User: One arginine stands out on this target: it sits on a helix, carries a positive charge, and lies within reach of the binder's third loop. The target is a bacterial acylneuraminate cytidylyltransferase, an enzyme that activates sialic acid by joining it to CMP. The binder is a nanobody. Here are the two chains I start from.

Target sequence: MGKYINNDRILVLIPARGGSKGIPFKNLALVGDKPLIAHTIEAANNCNLSMSVIVSTDSEDIAKIALKFGAEVPFLRPTHLALDHSPTIESVVYTIEKLKNMGRTFDTLILLQPTSPLRSEIDILSALNLFYQSNRQGVVSVSLADVKPILLRTIKSNYLLPLISTSSKSNSSIRRQDMEEVYIVNGAIYINSISEVDSTLSFNDNSIPYIMPRERSIDIDTLEDLEKARALFKVAN
Starting nanobody: QVQLVESGGGLVQAGGSLRLSCAASGFTSELDITYWYRQAPGKEREWVAAILWLLGSKEYADSVKGRFTISRDNAKNTVYLQMNSLKPEDTAVYYCYVDSDEDYWGQGTQVTVSA

Predicted complex (target, then binder):
């Protein structure tokens, strides 16, 4: 792995727009004694690899904090790519192309969402190793889901419909405990070859799983999530 | 430890103004965020305004934007909420909250806006 990493030009991209519906200044809210985004910047830097760690933001506040904690912000994200419904892939493609126009080119993308403050350098390094071992197939971090899909229903016209149509046997088969474990994408890590990154790429459809424990998989969206992350951070220290 | 003391609440007629103060004792950090929250009877506590100590950047909930102004005085270690054009629906207990490595809440100050 060490020789492959030394020949690989790695871009770590941390998308962090200034606006948030749930928590004002979410990416700058403290978890422990550091802003939310700082945990992700430090996890990337603590890998001790020759990587470019870049924050993509429209916010001057986020840019200043990112610089303070050791990331680059070579340019701000245009406002039209930082709207509530703007797809992350558009800002990623924009950033790669602008870096290329500045003479900076890369082979590997590591996308790290700042809302996963408990994802560590060990997670990043493990996921990167899976990327190389799989011959550079897309990696996505997941955690064990707390649902059994065969029990899920939708409601249409006041009737229950199974969410998953199965060819499996009757409901009595559920008691045999032959059901597959189910995983959910937790948003903490995505790894792709730069050559496959275009506007059609779906990060959540990366096929190589990096499995994370639920307790390190928290995603911050609400004040309640932030309070849980703070409590888990105290325990982990 | 940070201790927070809110003041400035009271009874006011619709269209009137109040200025709330949140005085902090103890240390504050440039990374701190100070919030004003409010809670009306029977409702969940909701965010109204926030100020980031680092750059003084401010954010407001849509329901108060243009009517409320958050500000700070670093020398007095105090954050203010200027509330103008008050409406009966602004009636609530207003809480100061500092986002630090521990959650600090004030005791709350009552604001009542009569029709």
């Amino acid at each position: 792995m060490g020789k492959y990493i030394n020949n690989d030009r790695i871009l770590v991209l941390i998308p962090a727009r200034g606006g948030s519906k749930g928590i004002p200044f979410k990416n700058l809210a403290l978890v422990g004694d550091k802003p939310l985004i700082a945990h992700t910047i430090e996890a990337a830097n603590n890998c001790n690899l020759s990587m470019s760690v870049i924050v993509s933001t429209d916010s001057e506040d986020i840019a200043k904090i990112a610089l303070k904690f050791g990331a680059e912000v070579p340019f701000l994200r245009p406002t039209h790519l930082a709207l509530d419904h703007s797809p992350t892939i558009e800002s990623v493609v924009y950033t790669i192309e602008k870096l290329k126009n500045m003479g900076r080119t890369f082979d590997t993308l590591i996308l790290l969402q700042p809302t996963s403050p408990l994802r560590s350098e060990i997670d990043i390094l493990s996921a990167l190793n899976l990327f190389y071992q799989s011959n550079r197939q897309g990696v996505v971090s997941v955690s064990l889901a707390d649902v059994k899909p065969i029990l899920l229903r939708t409601i249409k016209s006041n009737y229950l419909l199974p969410l998953i149509s199965t060819s499996s046997k009757s409901n009595s088969s559920i008691r045999r405990q032959d059901m597959e474990e189910v995983y959910i994408v937790n948003g903490a890590i995505y790894i792709n070859s730069i050559s496959e990154v275009d506007s059609t790429l779906s990060f959540n459809d990366n096929s190589i799983p990096y499995i994370m424990p639920r307790e390190r998989s928290i995603d911050i969206d609400t004040l309640e999530d932030l309070e849980k992350a703070r409590a888990l951070f105290k325990v982990a220290n | 430890q940070v201790q927070l003391v809110e003041s400035g609440g009271g009874l006011v007629q619709a269209g009137g103004s109040l200025r709330l103060s949140c005085a902090a004792s103890g240390f504050t950090s440039e990374l701190d965020i100070t919030y004003w929250y409010r809670q009306a009877p029977g409702k969940e506590r909701e965010w109204v305004a926030a100020i980031l100590w680092l750059l003084g950047s401010k954010e407001y909930a849509d329901s108060v934007k243009g009517r409320f102004t958050i500000s700070r005085d670093n020398a007095k270690n105090t954050v203010y909420l200027q509330m103008n054009s008050l409406k009966p629906e602004d009636t609530a207990v207003y809480y100061c909250y500092v986002d630090s490595d521990e959650d600090y809440w004030g005791q709350g100050t009552q604001v009542t806006v009569s029709a």

That arginine is R230, counting straight along the chain as shown, as I do for both proteins. How does the starting design meet it?

Advisor: Everything here, structures and binding outcomes alike, is computed from predicted models, not measured. In the starting model, the binder's D99 and D103, both in CDR3, form salt bridges with the target's R230, though D103 also sits near the target's E227, a like charge. Elsewhere, the binder's I33, A50, L52 and S57 lie against the target's F25, and its Y35 hydrogen-bonds to the backbone of P24. Each step below is compared with the incumbent, the best design so far.

User: The first step is in CDR1: D32->N. What does removing that charge do?

Advisor: D32->N is predicted to bind more tightly, so N32 joins the incumbent. D32 only grazes the target's L30, whereas N32 rests against L30 and hydrogen-bonds to the backbone of L28. The binder's E30 loses its salt bridge with K68, and L31 its contact with L30. A neutral, polar side chain probably suits this stretch of exposed backbone better than a charged one.

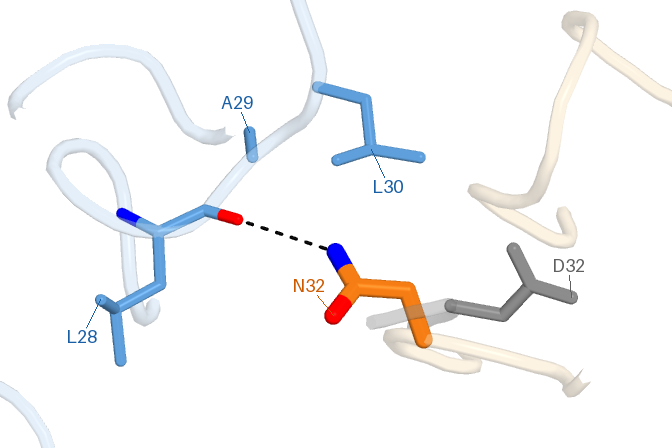
Binder substitution D32->N, with the old side chain in gray, the new one in orange and the target's L28, A29 and L30 in blue. In every panel, a dashed line is a polar contact in that particular model; a bond that most other predictions lack is treated as absent in the text.

User: Next, in CDR3, D99->E keeps the negative charge but lengthens the side chain. How does that fare?

Advisor: The calculation disfavors D99->E, and the incumbent keeps D99. D99 lies against A29, hydrogen-bonds to the backbone of L30 and pairs with R230. E99 keeps A29 and the salt bridge but loses the bond to L30, while N32 drops its contacts with L28 and L30. Keeping the charge is evidently not enough in the model; the extra length may disturb the fit nearby.

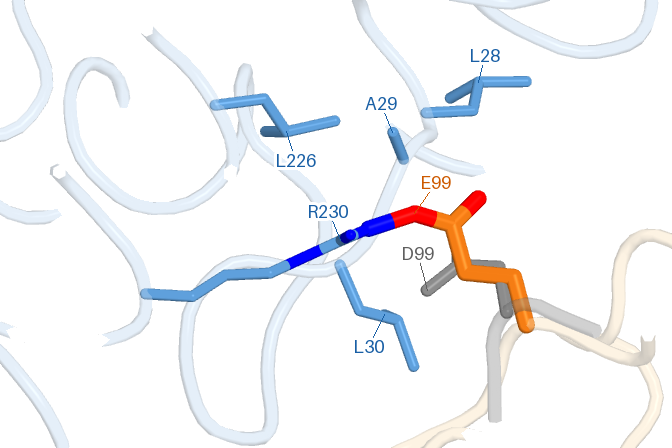
Binder substitution D99->E beside the target's L28, A29, L30, L226 and R230.

User: What about CDR2, with L55->V, a smaller hydrophobic side chain?

Advisor: L55->V is expected to be a weaker binder than the incumbent, so L55 stays. L55 lies against the target's D61; V55 touches K64 instead. N32 again loses its contacts with L28 and L30, although L31 and D101 gain some. The shorter side chain probably covers less of the helix.

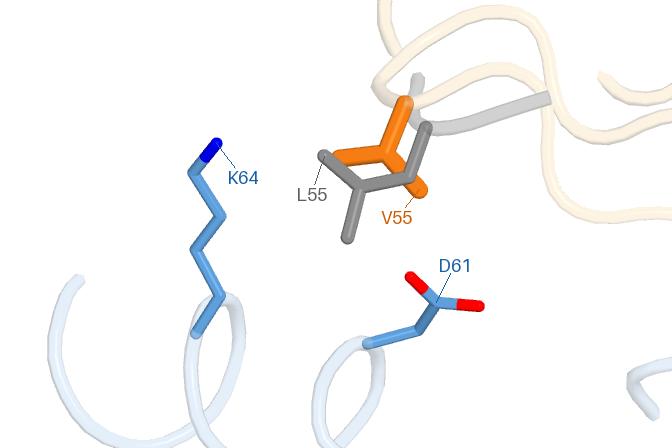
Binder substitution L55->V beside the target's D61 and K64.

User: And I33->M, back in CDR1?

Advisor: This substitution, I33->M, is also predicted to bind more weakly, and I33 is kept. Both side chains rest against the target's F25 and A29, so the listed contacts do not explain the loss. Methionine is more flexible than isoleucine, which may make it a poorer fit, but that is only an inference.

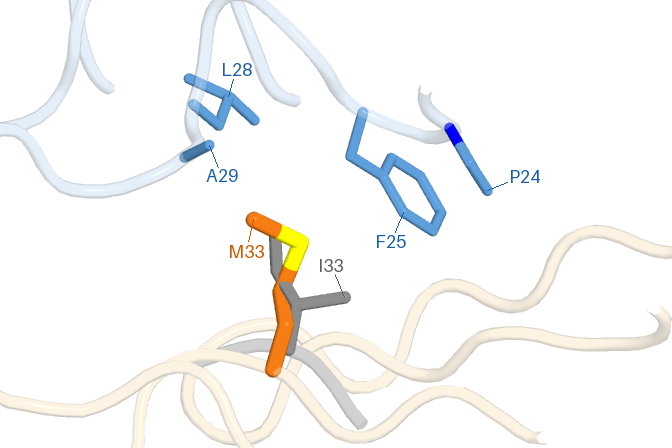
Binder substitution I33->M beside the target's P24, F25, L28 and A29.

User: The following step changes three CDR2 residues together: L55->K, S57->K and E59->N. What comes of that?

Advisor: The triple substitution is strongly disfavored by the calculation, and none of it is carried forward. In the incumbent, L55 lies against D61, S57 touches F25 and hydrogen-bonds to D61, and E59 rests against P24 and F25. The new side chains are placed too uncertainly for their contacts to be read. The lysines could in principle attract D61, but the model shows no dependable pairing, and the three changes cannot be judged separately.

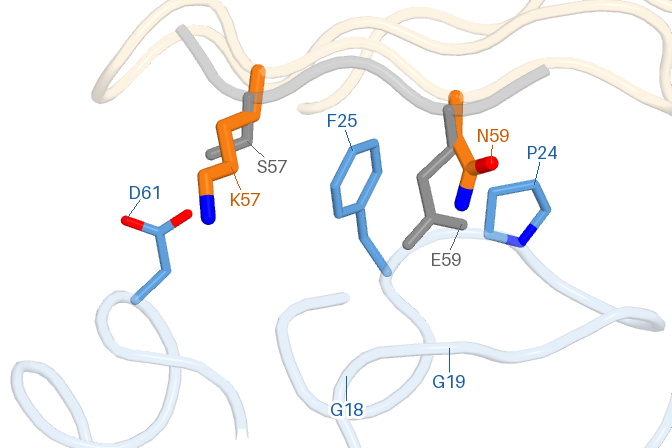
Binder substitutions E59->N and S57->K beside the target's G18, G19, P24, F25 and D61.

User: Now L55->F alone, which puts an aromatic ring at that CDR2 position. Where does it land?

Advisor: L55->F is favored by the calculation, and F55 enters the incumbent. L55 touches only D61, while F55 reaches D61, K64 and I65. The larger ring probably covers more of this helix, which also fits the weaker prediction for the smaller V55.

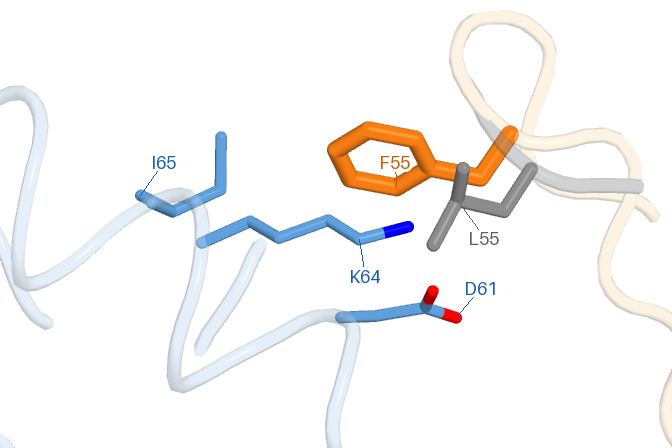
Binder substitution L55->F beside the target's D61, K64 and I65.

User: The next step returns to R230 with a CDR3 pair, D99->L and D103->S. Both acids go. What happens?

Advisor: The pair is predicted to bind more tightly than the incumbent, and both substitutions are carried forward. D99 and D103 each give up a salt bridge with R230. In return, L99 lies against A29, L30, L226 and R230, and S103 hydrogen-bonds to R230 without placing a like charge near E227. A hydrophobic side chain at 99 and relief from that repulsion may both help, but the step does not separate them. N32 loses its contacts with L28 and L30 here, so the gain does not depend on them.

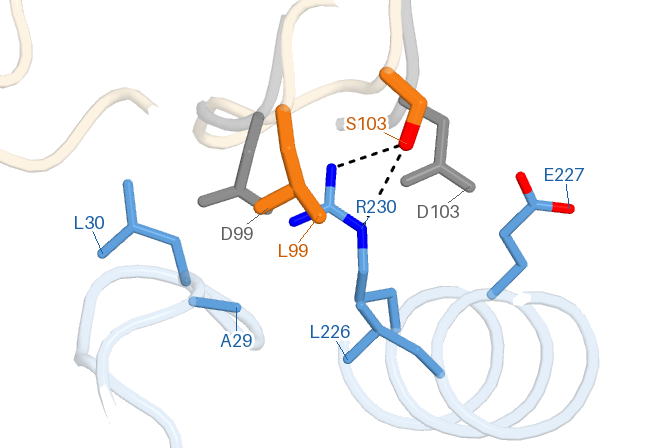
Binder substitutions D99->L and D103->S beside the target's A29, L30, L226, E227 and R230.

User: Does an acid at 99 look any better in this new setting? The step is L99->E, together with S57->T in CDR2.

Advisor: Together, L99->E and S57->T are expected to make a weaker binder, so the incumbent stands. E99 regains the salt bridge with R230 and a hydrogen bond to the backbone of L30, but loses L99's contact with L226. T57 keeps S57's contacts with F25 and D61. The hydrophobic side chain may suit this mixed pocket better than the charge does, though T57 could contribute to the loss.

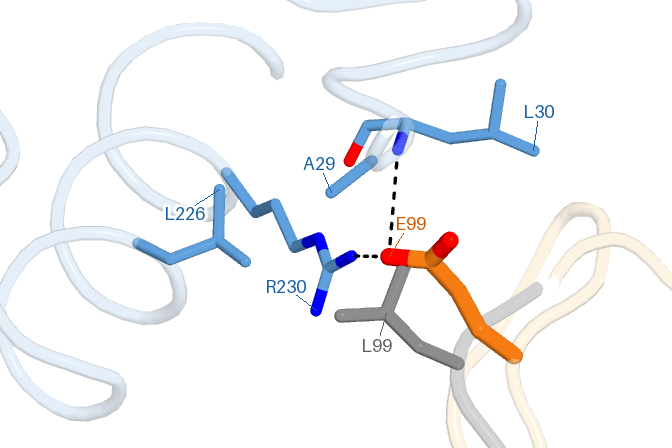
Binder substitution L99->E beside the target's A29, L30, L226 and R230.

User: Then three substitutions at once: L52->V in CDR2, with E102->L and S103->L in CDR3. How do they do?

Advisor: This trio is predicted to bind far more weakly, and the incumbent is unchanged. V52 keeps F25 but loses D61. E102 has a salt bridge with K234 and a backbone hydrogen bond to R230; L102 merely grazes R230. L103 replaces S103's hydrogen bond to R230 with slight contacts to L223, E227 and R230. Losing the charge opposite K234 probably hurts, but no single substitution can take the blame.

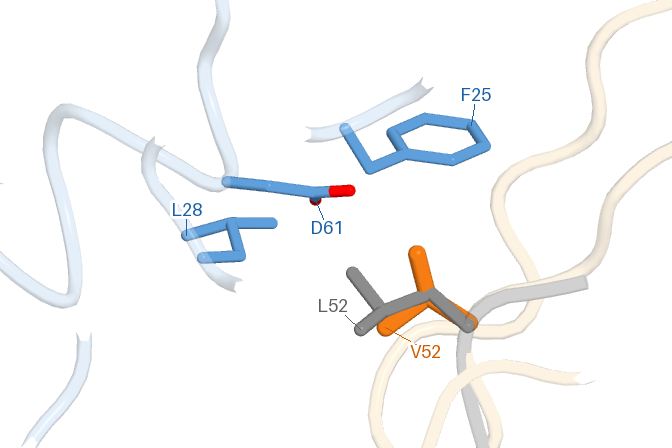
Binder substitution L52->V beside the target's F25, L28 and D61.

User: What if S57 in CDR2 becomes an acid, S57->E?

Advisor: S57->E is disfavored by the calculation, and S57 stays. S57 touches F25 and hydrogen-bonds to D61. E57 still touches F25, but its negative charge now sits close to the negative D61, and repulsion is the likely reason. S103 also loses its hydrogen bond to R230.

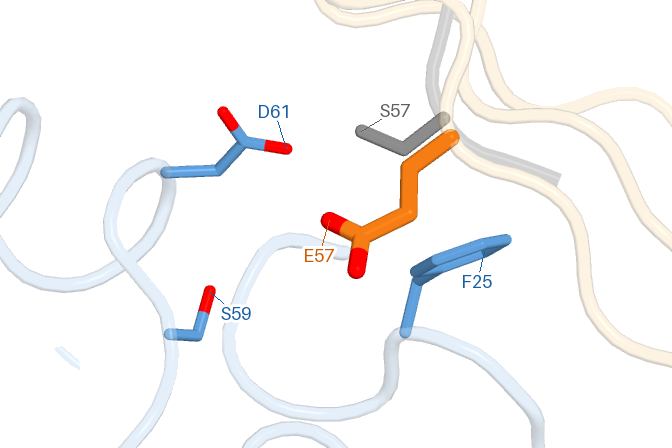
Binder substitution S57->E beside the target's F25, S59 and D61.

User: And a large aromatic there, S57->W?

Advisor: With S57->W, the predicted binding is much weaker, and the incumbent again keeps S57. W57 lies against both F25 and D61 but has no hydrogen bond to D61, and L52 loses its own contact with D61. The bulky ring probably crowds a spot that a small side chain fills well.

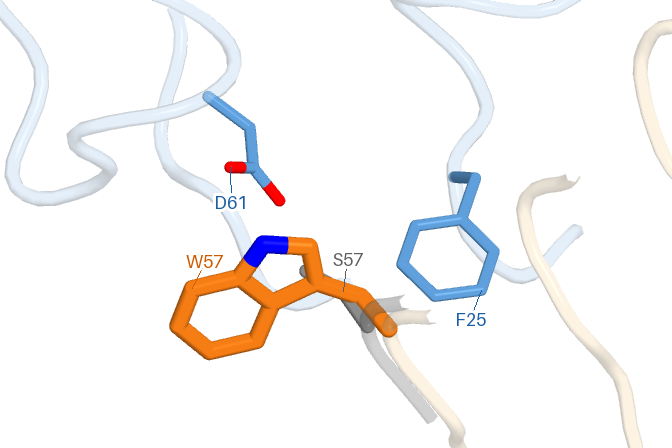
Binder substitution S57->W beside the target's F25 and D61.

User: The next step spreads over three loops: N32->L in CDR1, S57->N in CDR2 and Y97->R in CDR3. What is the verdict?

Advisor: The combination is expected to be a far weaker binder, and nothing is carried forward. Before the step, N32 grazes L30, S57 touches F25 and hydrogen-bonds to D61, and Y97 rests against L223. Afterwards, none of the three new side chains has a position reliable enough to interpret. R97 would bring a positive charge towards the positive R230, a possible problem, but the cause stays open.

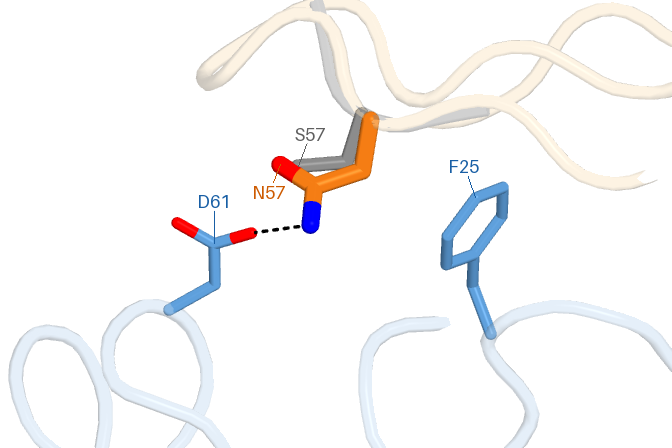
Binder substitution S57->N beside the target's F25 and D61.

User: How about making both residues smaller, S57->A in CDR2 and S100->G in CDR3?

Advisor: S57->A with S100->G is predicted to bind about as well as the incumbent, which is retained. A57 keeps F25 but gives up the hydrogen bond to D61, and G100 keeps the backbone hydrogen bond to R230. N32 gains contacts with L28, A29 and L30, while L31 and L52 lose some. The bond from S57 to D61 may therefore matter less than having a small side chain there, unless the other changes compensate.

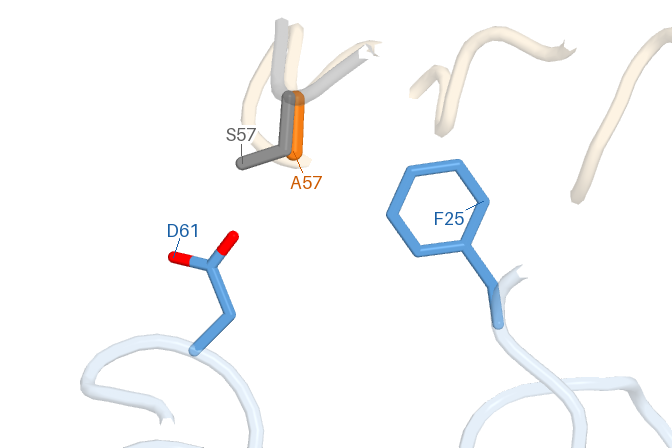
Binder substitution S57->A beside the target's F25 and D61.

User: Y97->E, in CDR3, offers R230 a new negative partner. Does that help?

Advisor: No, Y97->E is heavily disfavored by the calculation, and Y97 remains. E97 does form a salt bridge with R230, but Y97's contact with L223 disappears. D101, E102 and S103 also lose their hydrogen bonds to R230. The aromatic ring probably suits the hydrophobic L223 better than an acid does, and the new salt bridge does not make up for the losses.

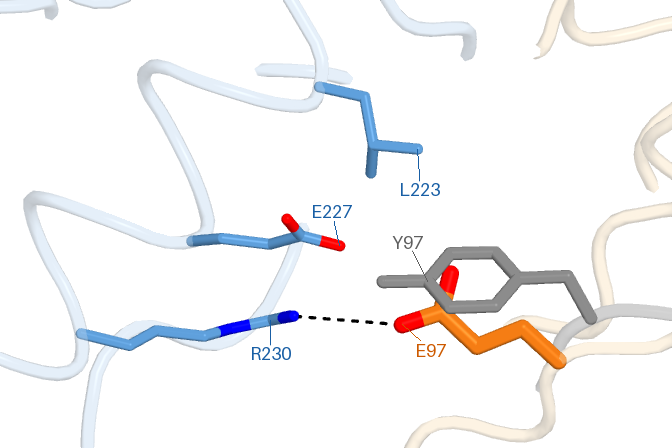
Binder substitution Y97->E beside the target's L223, E227 and R230.

User: Another triple step: L31->K in CDR1, W53->L in CDR2 and D101->I in CDR3. What does the model say?

Advisor: These three together are predicted to bind more tightly, and all join the incumbent. L31 touches L30 and P35, whereas K31 holds no lasting contact; neither W53 nor L53 does. I101 keeps the backbone hydrogen bond to R230 and adds contact with D33. N32 now hydrogen-bonds to the backbones of L28 and L30, while S103 loses its bond to R230. The added contacts of I101 and N32 may contribute, but the gain cannot be assigned to one substitution.

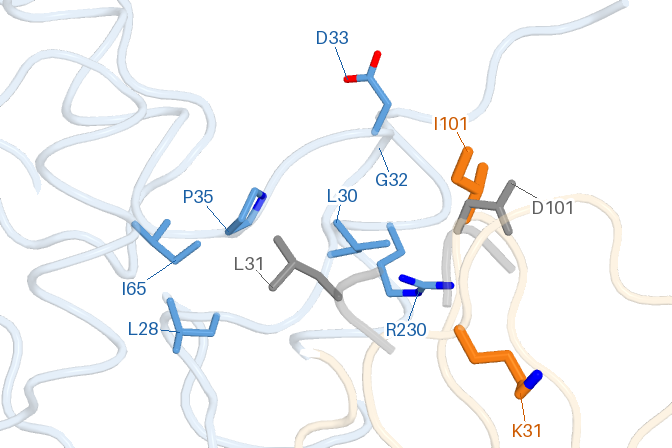
Binder substitutions D101->I and L31->K beside the target's L28, L30, G32, D33, P35, I65 and R230.

User: Next come Y35->F in CDR1, with S100->P and I101->T in CDR3. What do they do together?

Advisor: As a set they are expected to bind far more weakly, so the incumbent keeps Y35, S100 and I101. F35 lies against I23 and P24 but loses Y35's hydrogen bond to the backbone of P24. P100 keeps its backbone bond to R230 and touches L30, while T101 only grazes R230. The binder's D62 also loses its salt bridge with K21. Losing polar contacts is a plausible cause, but the shares are unknown.

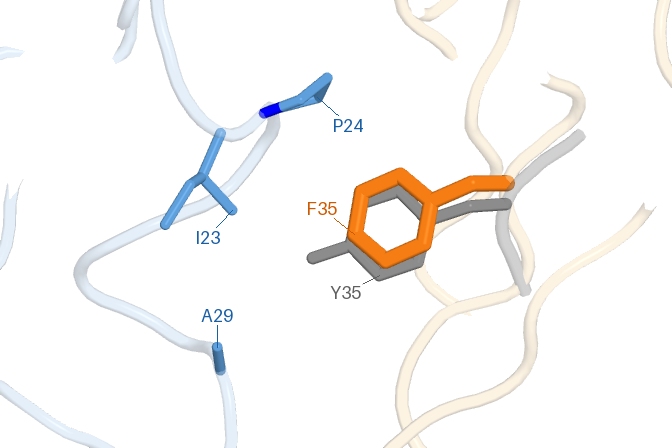
Binder substitution Y35->F beside the target's I23, P24 and A29.

User: And E102->D, a shorter acid in CDR3?

Advisor: E102->D leaves the predicted binding essentially unchanged, and the incumbent keeps E102. Both acids pair with K234, and both residues make a backbone hydrogen bond to R230; only E102's additional packing against K234 is lost. Retaining the negative charge probably explains the tie.

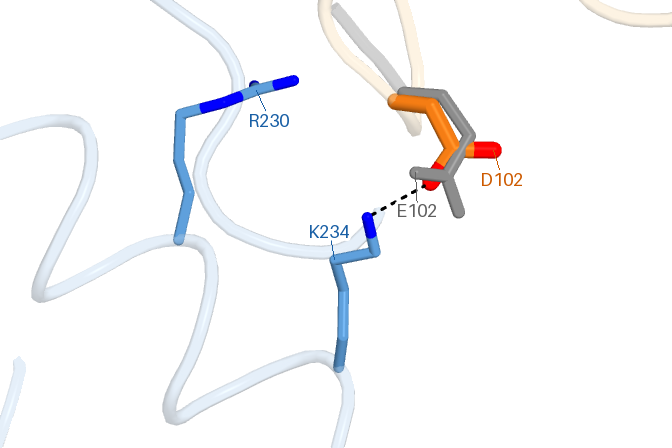
Binder substitution E102->D beside the target's R230 and K234.

User: Which design stands at the end, then?

Advisor: The incumbent from the step with K31, L53 and I101 is the overall best. It also carries N32, F55, L99 and S103, and it is predicted to bind far more tightly than the starting design.

Final nanobody: QVQLVESGGGLVQAGGSLRLSCAASGFTSEKNITYWYRQAPGKEREWVAAILLLFGSKEYADSVKGRFTISRDNAKNTVYLQMNSLKPEDTAVYYCYVLSIESYWGQGTQVTVSA

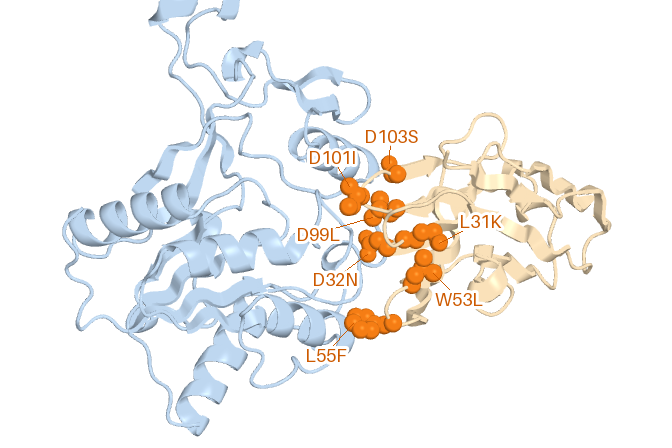
The whole final complex, with the target in pale blue, the binder in pale orange and the side chains that differ from the start as orange spheres.

User: So what does this target want from a binder?

Advisor: The predictions favor a mostly hydrophobic interface with a few well-placed polar contacts. Around the target's F25 and A29, they favor I33 over methionine. Against the helix with D61, K64 and I65, they favor a broad aromatic at 55 over leucine or the smaller valine. Position 57, between F25 and D61, calls for a small side chain: serine serves, alanine appears tolerated, and glutamate or tryptophan is best avoided.

Near R230, adding acids is not a dependable route. Leucine at 99 looks better than an acid, though its gain came with S103 and its reversal with T57. Y97 should stay aromatic against L223, not become glutamate. At 102, an acid facing K234 is favored, and either length will do.

N32 suits the backbone of L28 and L30, although those bonds come and go between models. Y35 is worth keeping for its bond to the backbone of P24, and I101 for its contact with D33, but both lessons rest on combined substitutions and remain tentative. So do any benefits of K31 and L53, which show no lasting contact with the target.